# Fitting a nanobody to the surface of Cas2

Let's begin with the surface our nanobody covered on Cas2, a CRISPR-associated endoribonuclease from Alphaproteobacteria. It ran from a helical face rich in lysine and arginine, across a hydrophobic strand and its adjoining loop, to a loop near the C terminus.

The target sequence: MWVWALFDLPVLTKIERKNASQFRNDLLDLGFQMVQFSVYLRHAYSKEKADAIAAKVGACVPESGHVQVLFFTDRQYQLTQSYHGKATSGPTREKPDQLTLF

The starting nanobody: QVQLVESGGGLVQAGGSLRLSCAASGATVNDYFMTWFRQAPGKEREFVAAVEAYDDDTTYLPSVKGRFTISRDNAKNTVYLQMSSLKPEDTAVYYCGGQDSSTPGILGGKEYWGQGTQVTVSS

Modelled complex:
Amino acid sequence: MWVWALFDLPVLTKIERKNASQFRNDLLDLGFQMVQFSVYLRHAYSKEKADAIAAKVGACVPESGHVQVLFFTDRQYQLTQSYHGKATSGPTREKPDQLTLF
Amino acid sequence: QVQLVESGGGLVQAGGSLRLSCAASGATVNDYFMTWFRQAPGKEREFVAAVEAYDDDTTYLPSVKGRFTISRDNAKNTVYLQMSSLKPEDTAVYYCGGQDSSTPGILGGKEYWGQGTQVTVSS
């Protein structure tokens, strides 16, 4: 099961920017990876583990922040489609590798 | 319009150091959330480091924490990645990325990327 954290944090003040940076570090320490600048992703082996991870994410949210946590099955994630504009540069986002079933 | 150009990559032995540069034009890096990502052949891109706009608040991939330092030089409109204690697993193309921080939000604004610079760490 895949756990997605999407957030909207204020960054207009010095304290807000420090809180946003700390939240990003907290997500990475929880085993998330940044897939877009405000979108973080982690795998969980079960729904129970996924719920526990979501609770930990919720505990890290800054006072003025907003976070949504989405859950996808491994099958749903595997169906991911990626599209790029003609003049796009930078690292590519590829279709996830298909896991061996056994 | 906005252009990011990386430089400073190369071949270095394990335990060595490199400093990557990301020179920006058409944007003021102080107003941007600035990042480094890396991508090895056949792997997904991996976040490495970021610095918030206006401040020196930083975020690091746990495996590079203490070895890599992101910084911003507003006078040169440039972002740096100082890499030390390099390991073969740090071998990748390193990309500089940025996003205007005027309005954070879900799926944010436009992301700008450089062309990448190759870092190769030999054992």
């Amino acid at each position: 099961m895949w756990v997605w954290a999407l957030f909207d944090l204020p960054v207009l003040t010095k304290i807000e920017r420090k809180n946003a940076s700390q939240f990003r570090n907290d997500l990475l320490d929880l085993g998330f990876q940044m897939v877009q600048f405000s979108v973080y992703l982690r795998h969980a082996y079960s729904k129970e583990k996924a719920d526990a991870i979501a609770a930990k994410v919720g505990a890290c949210v800054p006072e003025s922040g907003h976070v949504q946590v989405l859950f996808f099955t491994d099958r749903q994630y595997q169906l991911t489609q990626s599209y790029h504009g003609k003049a796009t540069s930078g690292p590519t986002r590829e279709k996830p590798d298909q896991l061996t079933l056994f | 319009q906005v252009q990011l150009v990386e430089s400073g990559g190369g071949l270095v032995q394990a335990g060595g150091s490199l400093r990557l540069s990301c020179a920006a034009s058409g944007a003021t890096v102080n107003d941007y959330f600035m990042t480094w990502f890396r991508q090895a052949p056949g792997k997904e891109r991996e976040f490495v480091a970021a610095v918030e706009a206006y401040d020196d608040d930083t975020t690091y991939l746990p495996s590079v924490k203490g070895r890599f330092t992101i910084s911003r030089d507003n006078a040169k409109n440039t972002v740096y990645l100082q890499m030390s204690s390099l390991k073969p697993e740090d071998t990748a193309v390193y990309y500089c990325g940025g996003q205007d921080s005027s309005t954070p939000g879900i799926l944010g604004g436009k992301e700008y990327w450089g062309q990448g610079t190759q870092v190769t760490v030999s054992s």

Every structure and binding effect here came from computation, not from measurement. Each mutant was compared with the parent sequence, meaning the best design up to that point. All edits were in the nanobody, and numbering ran sequentially along each chain, without an antibody scheme.

## 1. Positions 101, 106 and 111

The CDR3 edits p.Ser101Met, p.Ile106Phe and p.Glu111Val together ranked worse. Binder Ile106 had rested against target Leu6, whereas the phenylalanine only grazed target Phe7, Asp8 and Gln68. The other two positions kept their contacts, so that lost packing may have mattered.

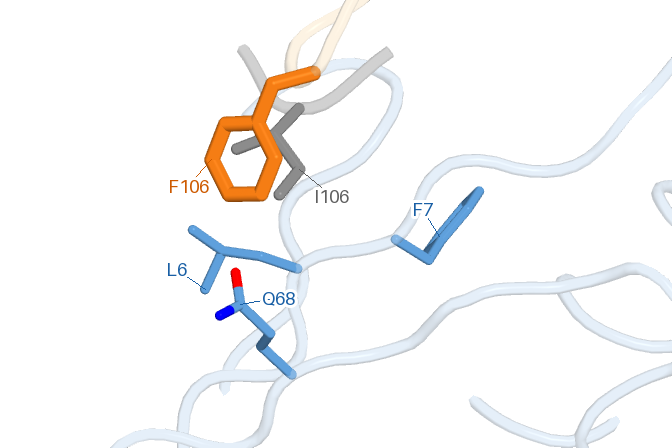
The p.Ile106Phe edit, old side chain gray and new orange, with target Leu6, Phe7 and Gln68 in blue. Only one of the repeated predictions is pictured each time, with dashes for its possible hydrogen bonds; some don't hold up in repeat predictions, and the text doesn't count them.

## 2. Positions 33, 101 and 107

With p.Phe33Leu, p.Ser101Arg and p.Leu107Glu, the nanobody was far less likely to bind, by the model. No reliable pose emerged. In CDR1, Phe33 had lain against target Arg24 and Phe37, both natural partners for an aromatic ring, though the two new charges could also have hurt.

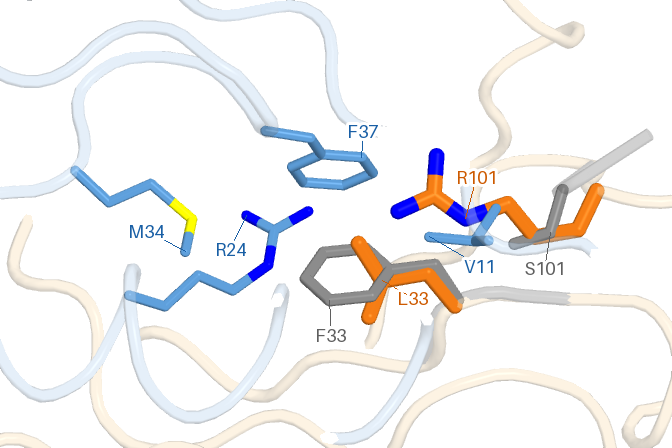
Edits p.Phe33Leu and p.Ser101Arg, laid onto the parent pose, with target Val11, Arg24, Met34 and Phe37.

## 3. Positions 33, 54 and 98

Next came p.Phe33Glu, p.Tyr54Trp and p.Gly98Val, which ranked far worse. The model could not place this mutant with confidence. Both a carboxylate at binder position 33 and added bulk at 98 might have suited target Phe37 poorly.

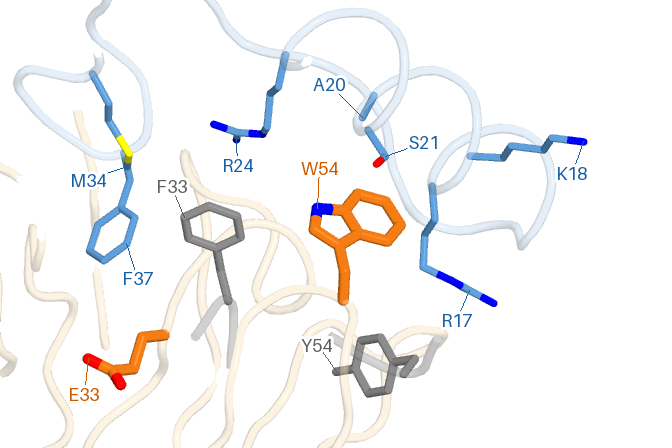
Edits p.Phe33Glu and p.Tyr54Trp with target residues including Arg17, Arg24 and Phe37.

## 4. Positions 54, 97 and 111

Combining p.Tyr54Phe, p.Gly97Val and p.Glu111Asp gave a mutant predicted to bind far more weakly. Its placement was uncertain. Binder Gly97 had just brushed target Phe37, and there may have been no room for a branched side chain.

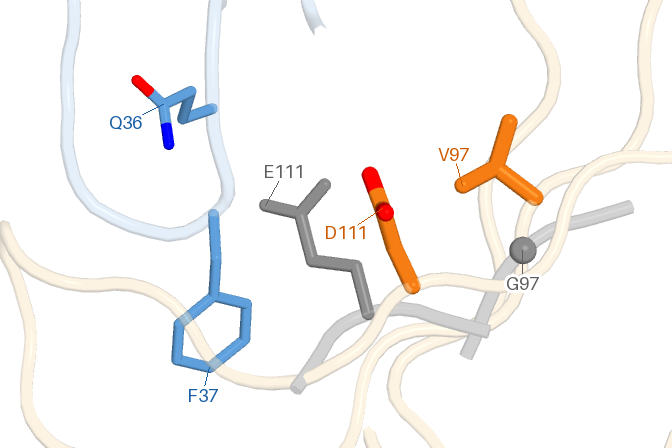
Edits p.Glu111Asp and p.Gly97Val beside target Gln36 and Phe37.

## 5. Positions 97, 102 and 111

The mutant carrying p.Gly97Leu, p.Ser102Arg and p.Glu111Val ranked far worse. Again, replacing binder Gly97 coincided with losing a dependable pose. Binder Val111 had still reached target Phe37 in mutant 1, which cast more suspicion on the other two edits.

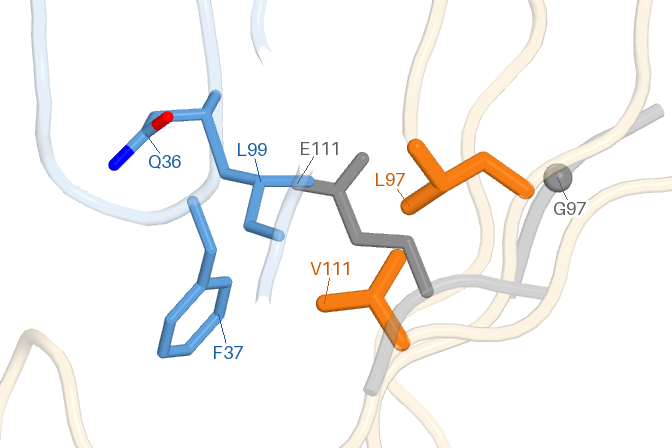
Edits p.Glu111Val and p.Gly97Leu with target Gln36, Phe37 and Leu99.

## 6. Positions 33, 105 and 111

After p.Phe33Tyr, p.Gly105Ser and p.Glu111Asn, the model judged binding far less likely. It offered no trustworthy complex to explain why. Even an added hydroxyl might have crowded binder position 33, or CDR3 might have needed the flexibility of Gly105, which had skimmed target Phe7, Asp8 and Ser38.

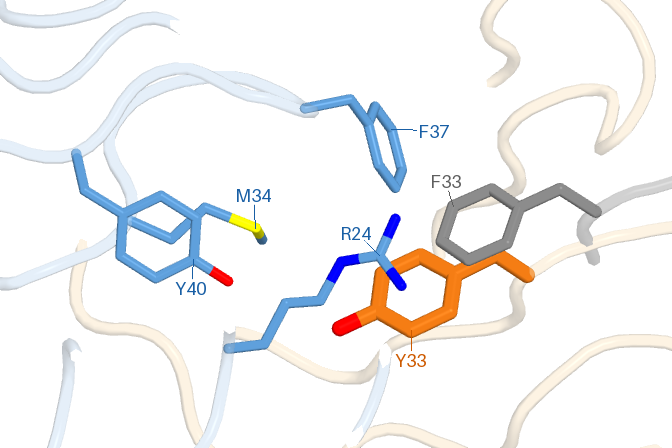
The p.Phe33Tyr edit among target Arg24, Met34, Phe37 and Tyr40.

## 7. Position 54

On its own, p.Tyr54Ile ranked about the same, and the parent sequence stayed. Isoleucine leaned on target Arg17 as tyrosine had, although binder Ala53 lost its backbone hydrogen bond to that arginine. This CDR2 contact apparently did not require a ring.

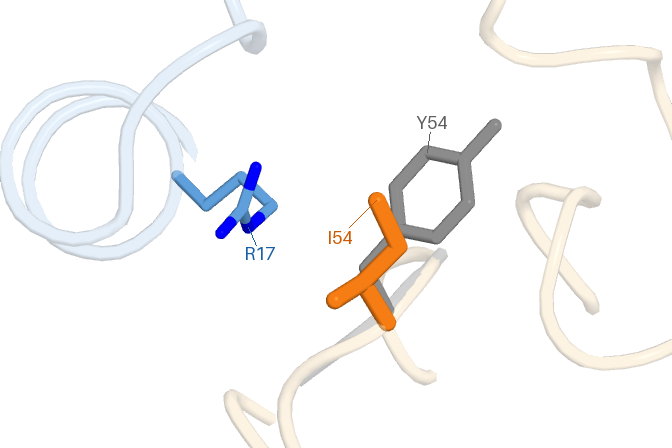
The p.Tyr54Ile edit beside target Arg17.

## 8. Position 53

The single edit p.Ala53Glu was predicted to weaken binding. Glutamate kept the backbone hydrogen bond to target Arg17 and added packing against target Val11, while binder Glu52 reached target Ser21. These contacts did not explain the decline.

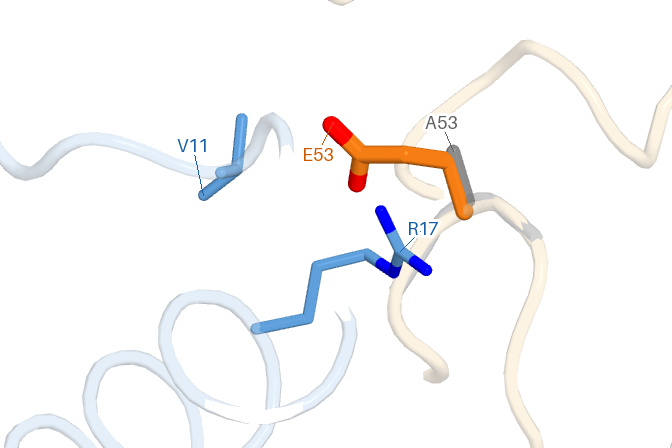
The p.Ala53Glu edit with target Val11 and Arg17.

## 9. Positions 54, 101 and 111

Together, p.Tyr54His, p.Ser101Thr and p.Glu111Asp ranked worse. Histidine still met target Arg17, aspartate still met target Phe37, and threonine sat more closely against target Val11 than serine had. Here too, the contacts revealed no culprit.

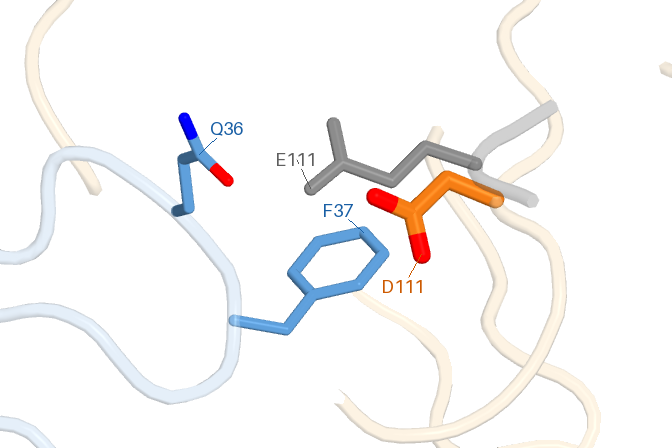
The p.Glu111Asp edit near target Gln36 and Phe37.

## 10. Position 55

With p.Asp55Thr, the nanobody was predicted to bind more tightly, and this became the parent sequence. Threonine kept the packing against target Lys14 and Arg17 but gave up aspartate's salt bridge to Arg17.

Why might that have helped? Binder Glu52 switched its salt bridge from target Arg24 to Arg17, and binder Ser101 gained a hydrogen bond to the same arginine. Removing one charge seemingly freed Arg17 for better-placed partners in both CDR2 and CDR3.

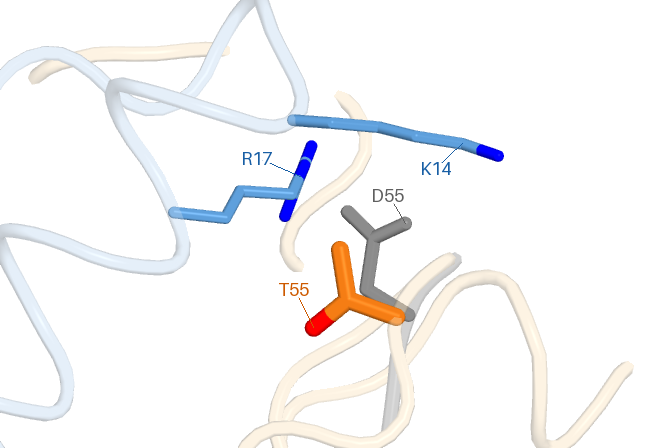
The p.Asp55Thr edit beside target Lys14 and Arg17.

## 11. Positions 54, 55 and 101

Adding p.Tyr54Trp, p.Thr55Gln and p.Ser101Glu made the design rank far worse. Tryptophan stayed against target Arg17, glutamine hydrogen-bonded to that arginine and the target Lys14 backbone, and the new glutamate paired with target Arg24. However, binder positions 52 and 101 lost their bonds to Arg17, and binder Tyr60 lost its backbone bond to target Asn25. Those losses perhaps outweighed the gains.

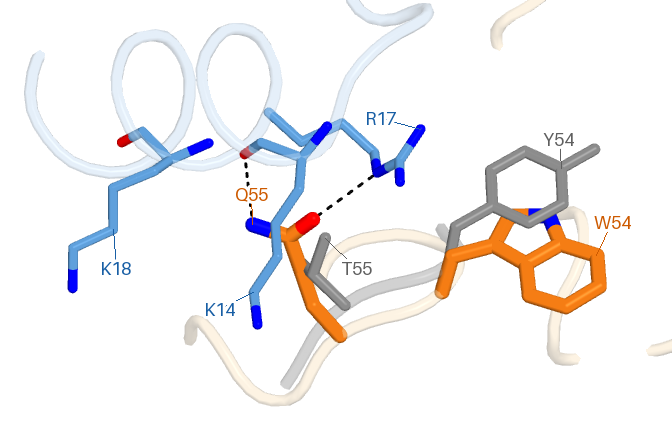
Edits p.Thr55Gln and p.Tyr54Trp with target Lys14, Arg17 and Lys18.

## 12. Positions 33, 102 and 104

The edits p.Phe33Ile, p.Ser102Arg and p.Pro104His left the nanobody far less likely to bind, by the model. No convincing pose remained. The binder had lost both the ring facing target Arg24 and Phe37 and a rigid proline resting on target Val11, so blame could not be assigned.

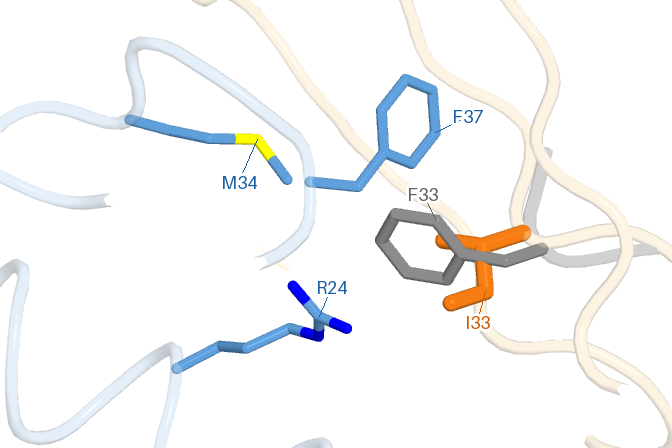
The p.Phe33Ile edit with target Arg24, Met34 and Phe37.

## 13. Positions 99, 101 and 111

With p.Gln99Met, p.Ser101Ala and p.Glu111Tyr, the ranking was essentially unchanged, and nothing was carried forward. Methionine took over glutamine's contact with target Phe37. Alanine gave up the bond to target Arg17, tyrosine found no steady partner, and binder Thr35, Phe37 and Trp113 left target Phe37. The contacts did not show why these losses cost so little.

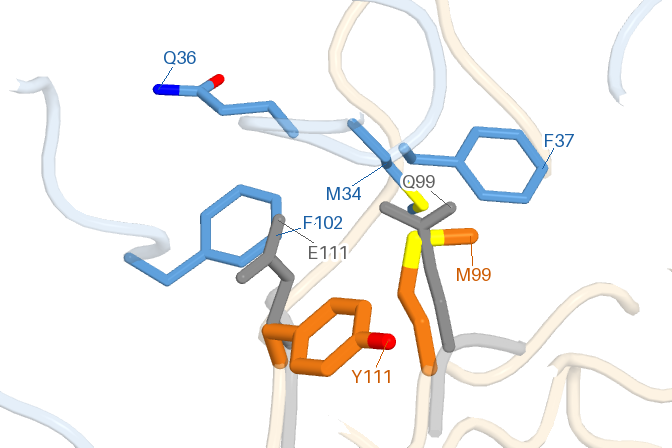
Edits p.Glu111Tyr and p.Gln99Met with target Met34, Gln36, Phe37 and Phe102.

## 14. Positions 99, 106 and 111

The combination of p.Gln99Met, p.Ile106Asp and p.Glu111Phe ranked better, and all three edits joined the parent sequence. Binder Glu111 had touched target Phe37 and hydrogen-bonded to its backbone; phenylalanine dropped that bond but covered both target Met34 and Phe37. Binder Met99 also met that ring, while binder Thr35, Phe37 and Trp113 again withdrew from it. Position 106 traded a glancing contact with target Asp8 for one with Phe37.

A better hydrophobic match was a plausible reason, but no mutant isolated any of these edits.

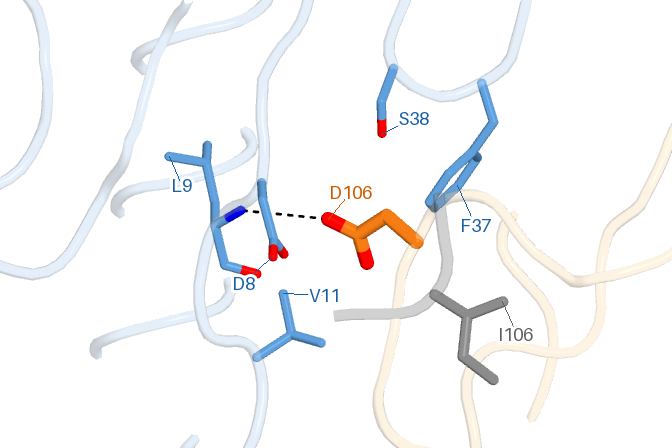
The p.Ile106Asp edit with target Asp8, Leu9, Val11, Phe37 and Ser38.

## 15. Position 55

The p.Thr55Lys mutant was predicted to bind far more weakly. It had no settled pose. Threonine had sat against target Lys14 and Arg17, so a long, positive side chain probably met repulsion there.

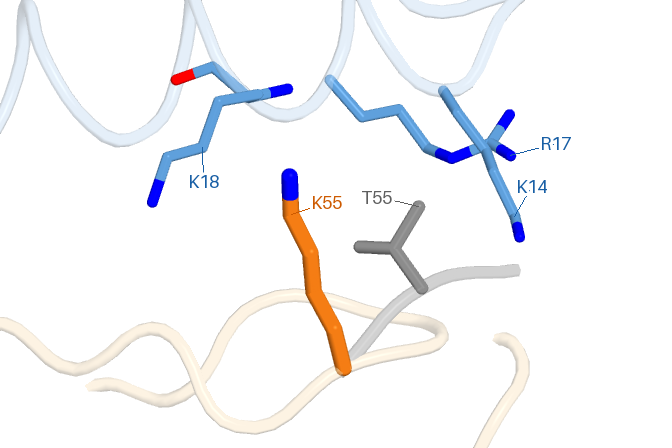
The p.Thr55Lys edit near target Lys14, Arg17 and Lys18.

## 16. Position 57

Introducing p.Asp57Ser left the ranking about level, and the edit was not kept. Serine touched target Lys18 as aspartate had, and binder Thr59 gained a hydrogen bond to the target Ser21 backbone. The negative charge appeared dispensable here.

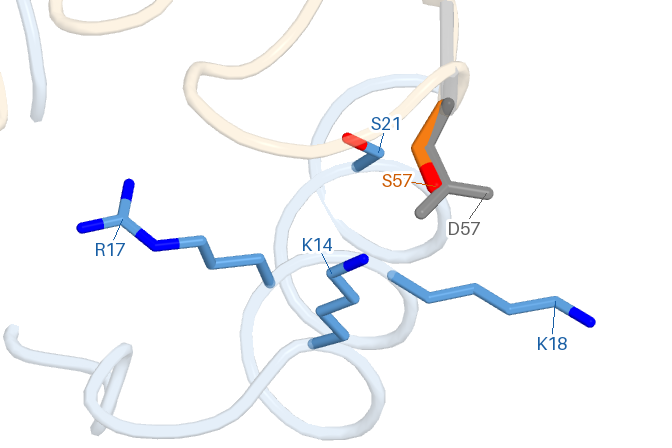
The p.Asp57Ser edit with target Lys14, Arg17, Lys18 and Ser21.

## 17. Position 101

Alone, p.Ser101Phe ranked far worse. Serine had held target Arg17 through both side-chain and backbone hydrogen bonds. Phenylalanine lay against target Val11 and Phe37 instead, and binder Glu52 lost its salt bridge to Arg17. Since alanine had been tolerated within mutant 13, bulk disturbing the wider network seemed a likelier cause than the missing hydroxyl alone.

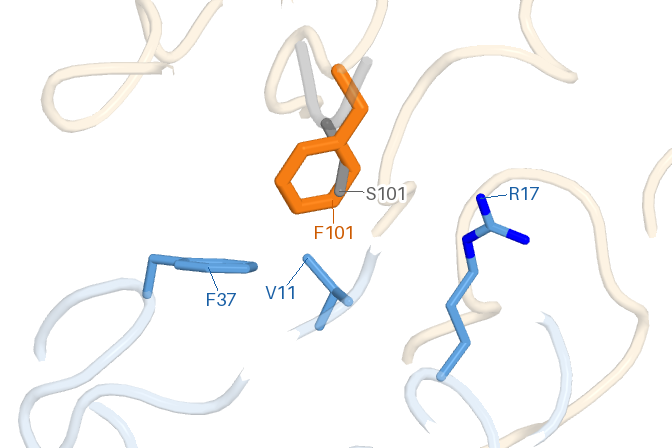
The p.Ser101Phe edit among target Val11, Arg17 and Phe37.

## 18. Positions 55, 57 and 99

For p.Thr55Asp, p.Asp57Ser and p.Met99Gln, the prediction was much weaker binding. The pose shifted: binder Gln99 still met target Phe37, but binder Ser57 only skimmed the helix. Aspartate reclaimed its salt bridge to target Arg17, binder Glu52 returned to target Arg24, and binder Ser101 lost both bonds to Arg17. This reversal supported our reading of mutant 10, although three edits shared the outcome.

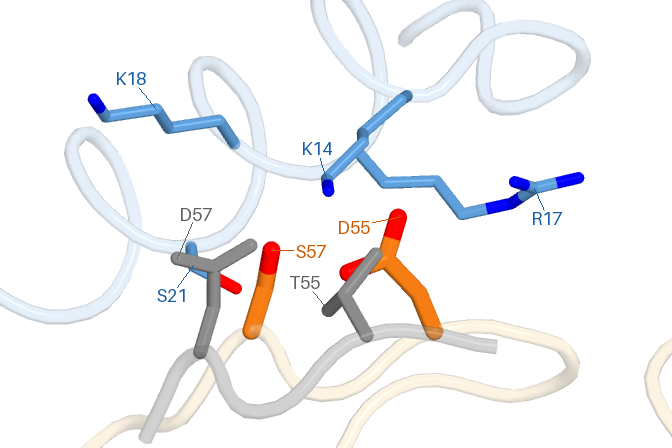
Edits p.Thr55Asp and p.Asp57Ser with target Lys14, Arg17, Lys18 and Ser21.

## What Cas2 wanted from a binder

The best design overall was mutant 14, carrying p.Asp55Thr, p.Gln99Met, p.Ile106Asp and p.Glu111Phe. It ranked far better than the start, with moderate confidence in its predicted interface.

Its sequence: QVQLVESGGGLVQAGGSLRLSCAASGATVNDYFMTWFRQAPGKEREFVAAVEAYTDDTTYLPSVKGRFTISRDNAKNTVYLQMSSLKPEDTAVYYCGGMDSSTPGDLGGKFYWGQGTQVTVSS

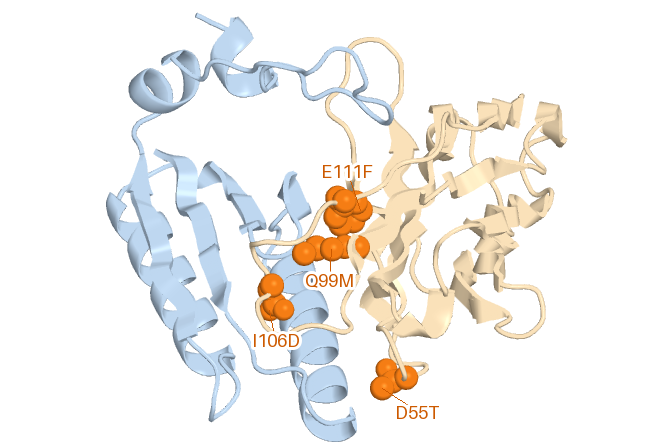
The final complex, with Cas2 pale blue, the nanobody pale orange and side chains changed from the start as orange spheres.

So what should we take away? Around target Met34 and Phe37, the predictions favored hydrophobic side chains, supplied by binder Phe33, Met99 and Phe111. Around target Arg17, they favored an acidic Glu52, a small Ser101 and a compact, neutral Thr55 on the binder. Positions 54 and 57 were more forgiving, accepting isoleucine and serine respectively.

The unedited framework carried much of the rest. Its Phe37 and Phe47 covered target Met34, its Lys65 paired with target Asp29, and its Tyr95 and Trp113 lay against target Gly90 and Pro91.

The predictions argued against lysine at binder position 55 and a bulky ring at 101. Replacing Phe33, Gly97 or Gly98 also looked risky, though that was only tried alongside other edits. Above all, they favored preserving the network around target Arg17 over simply adding acids opposite a basic helix.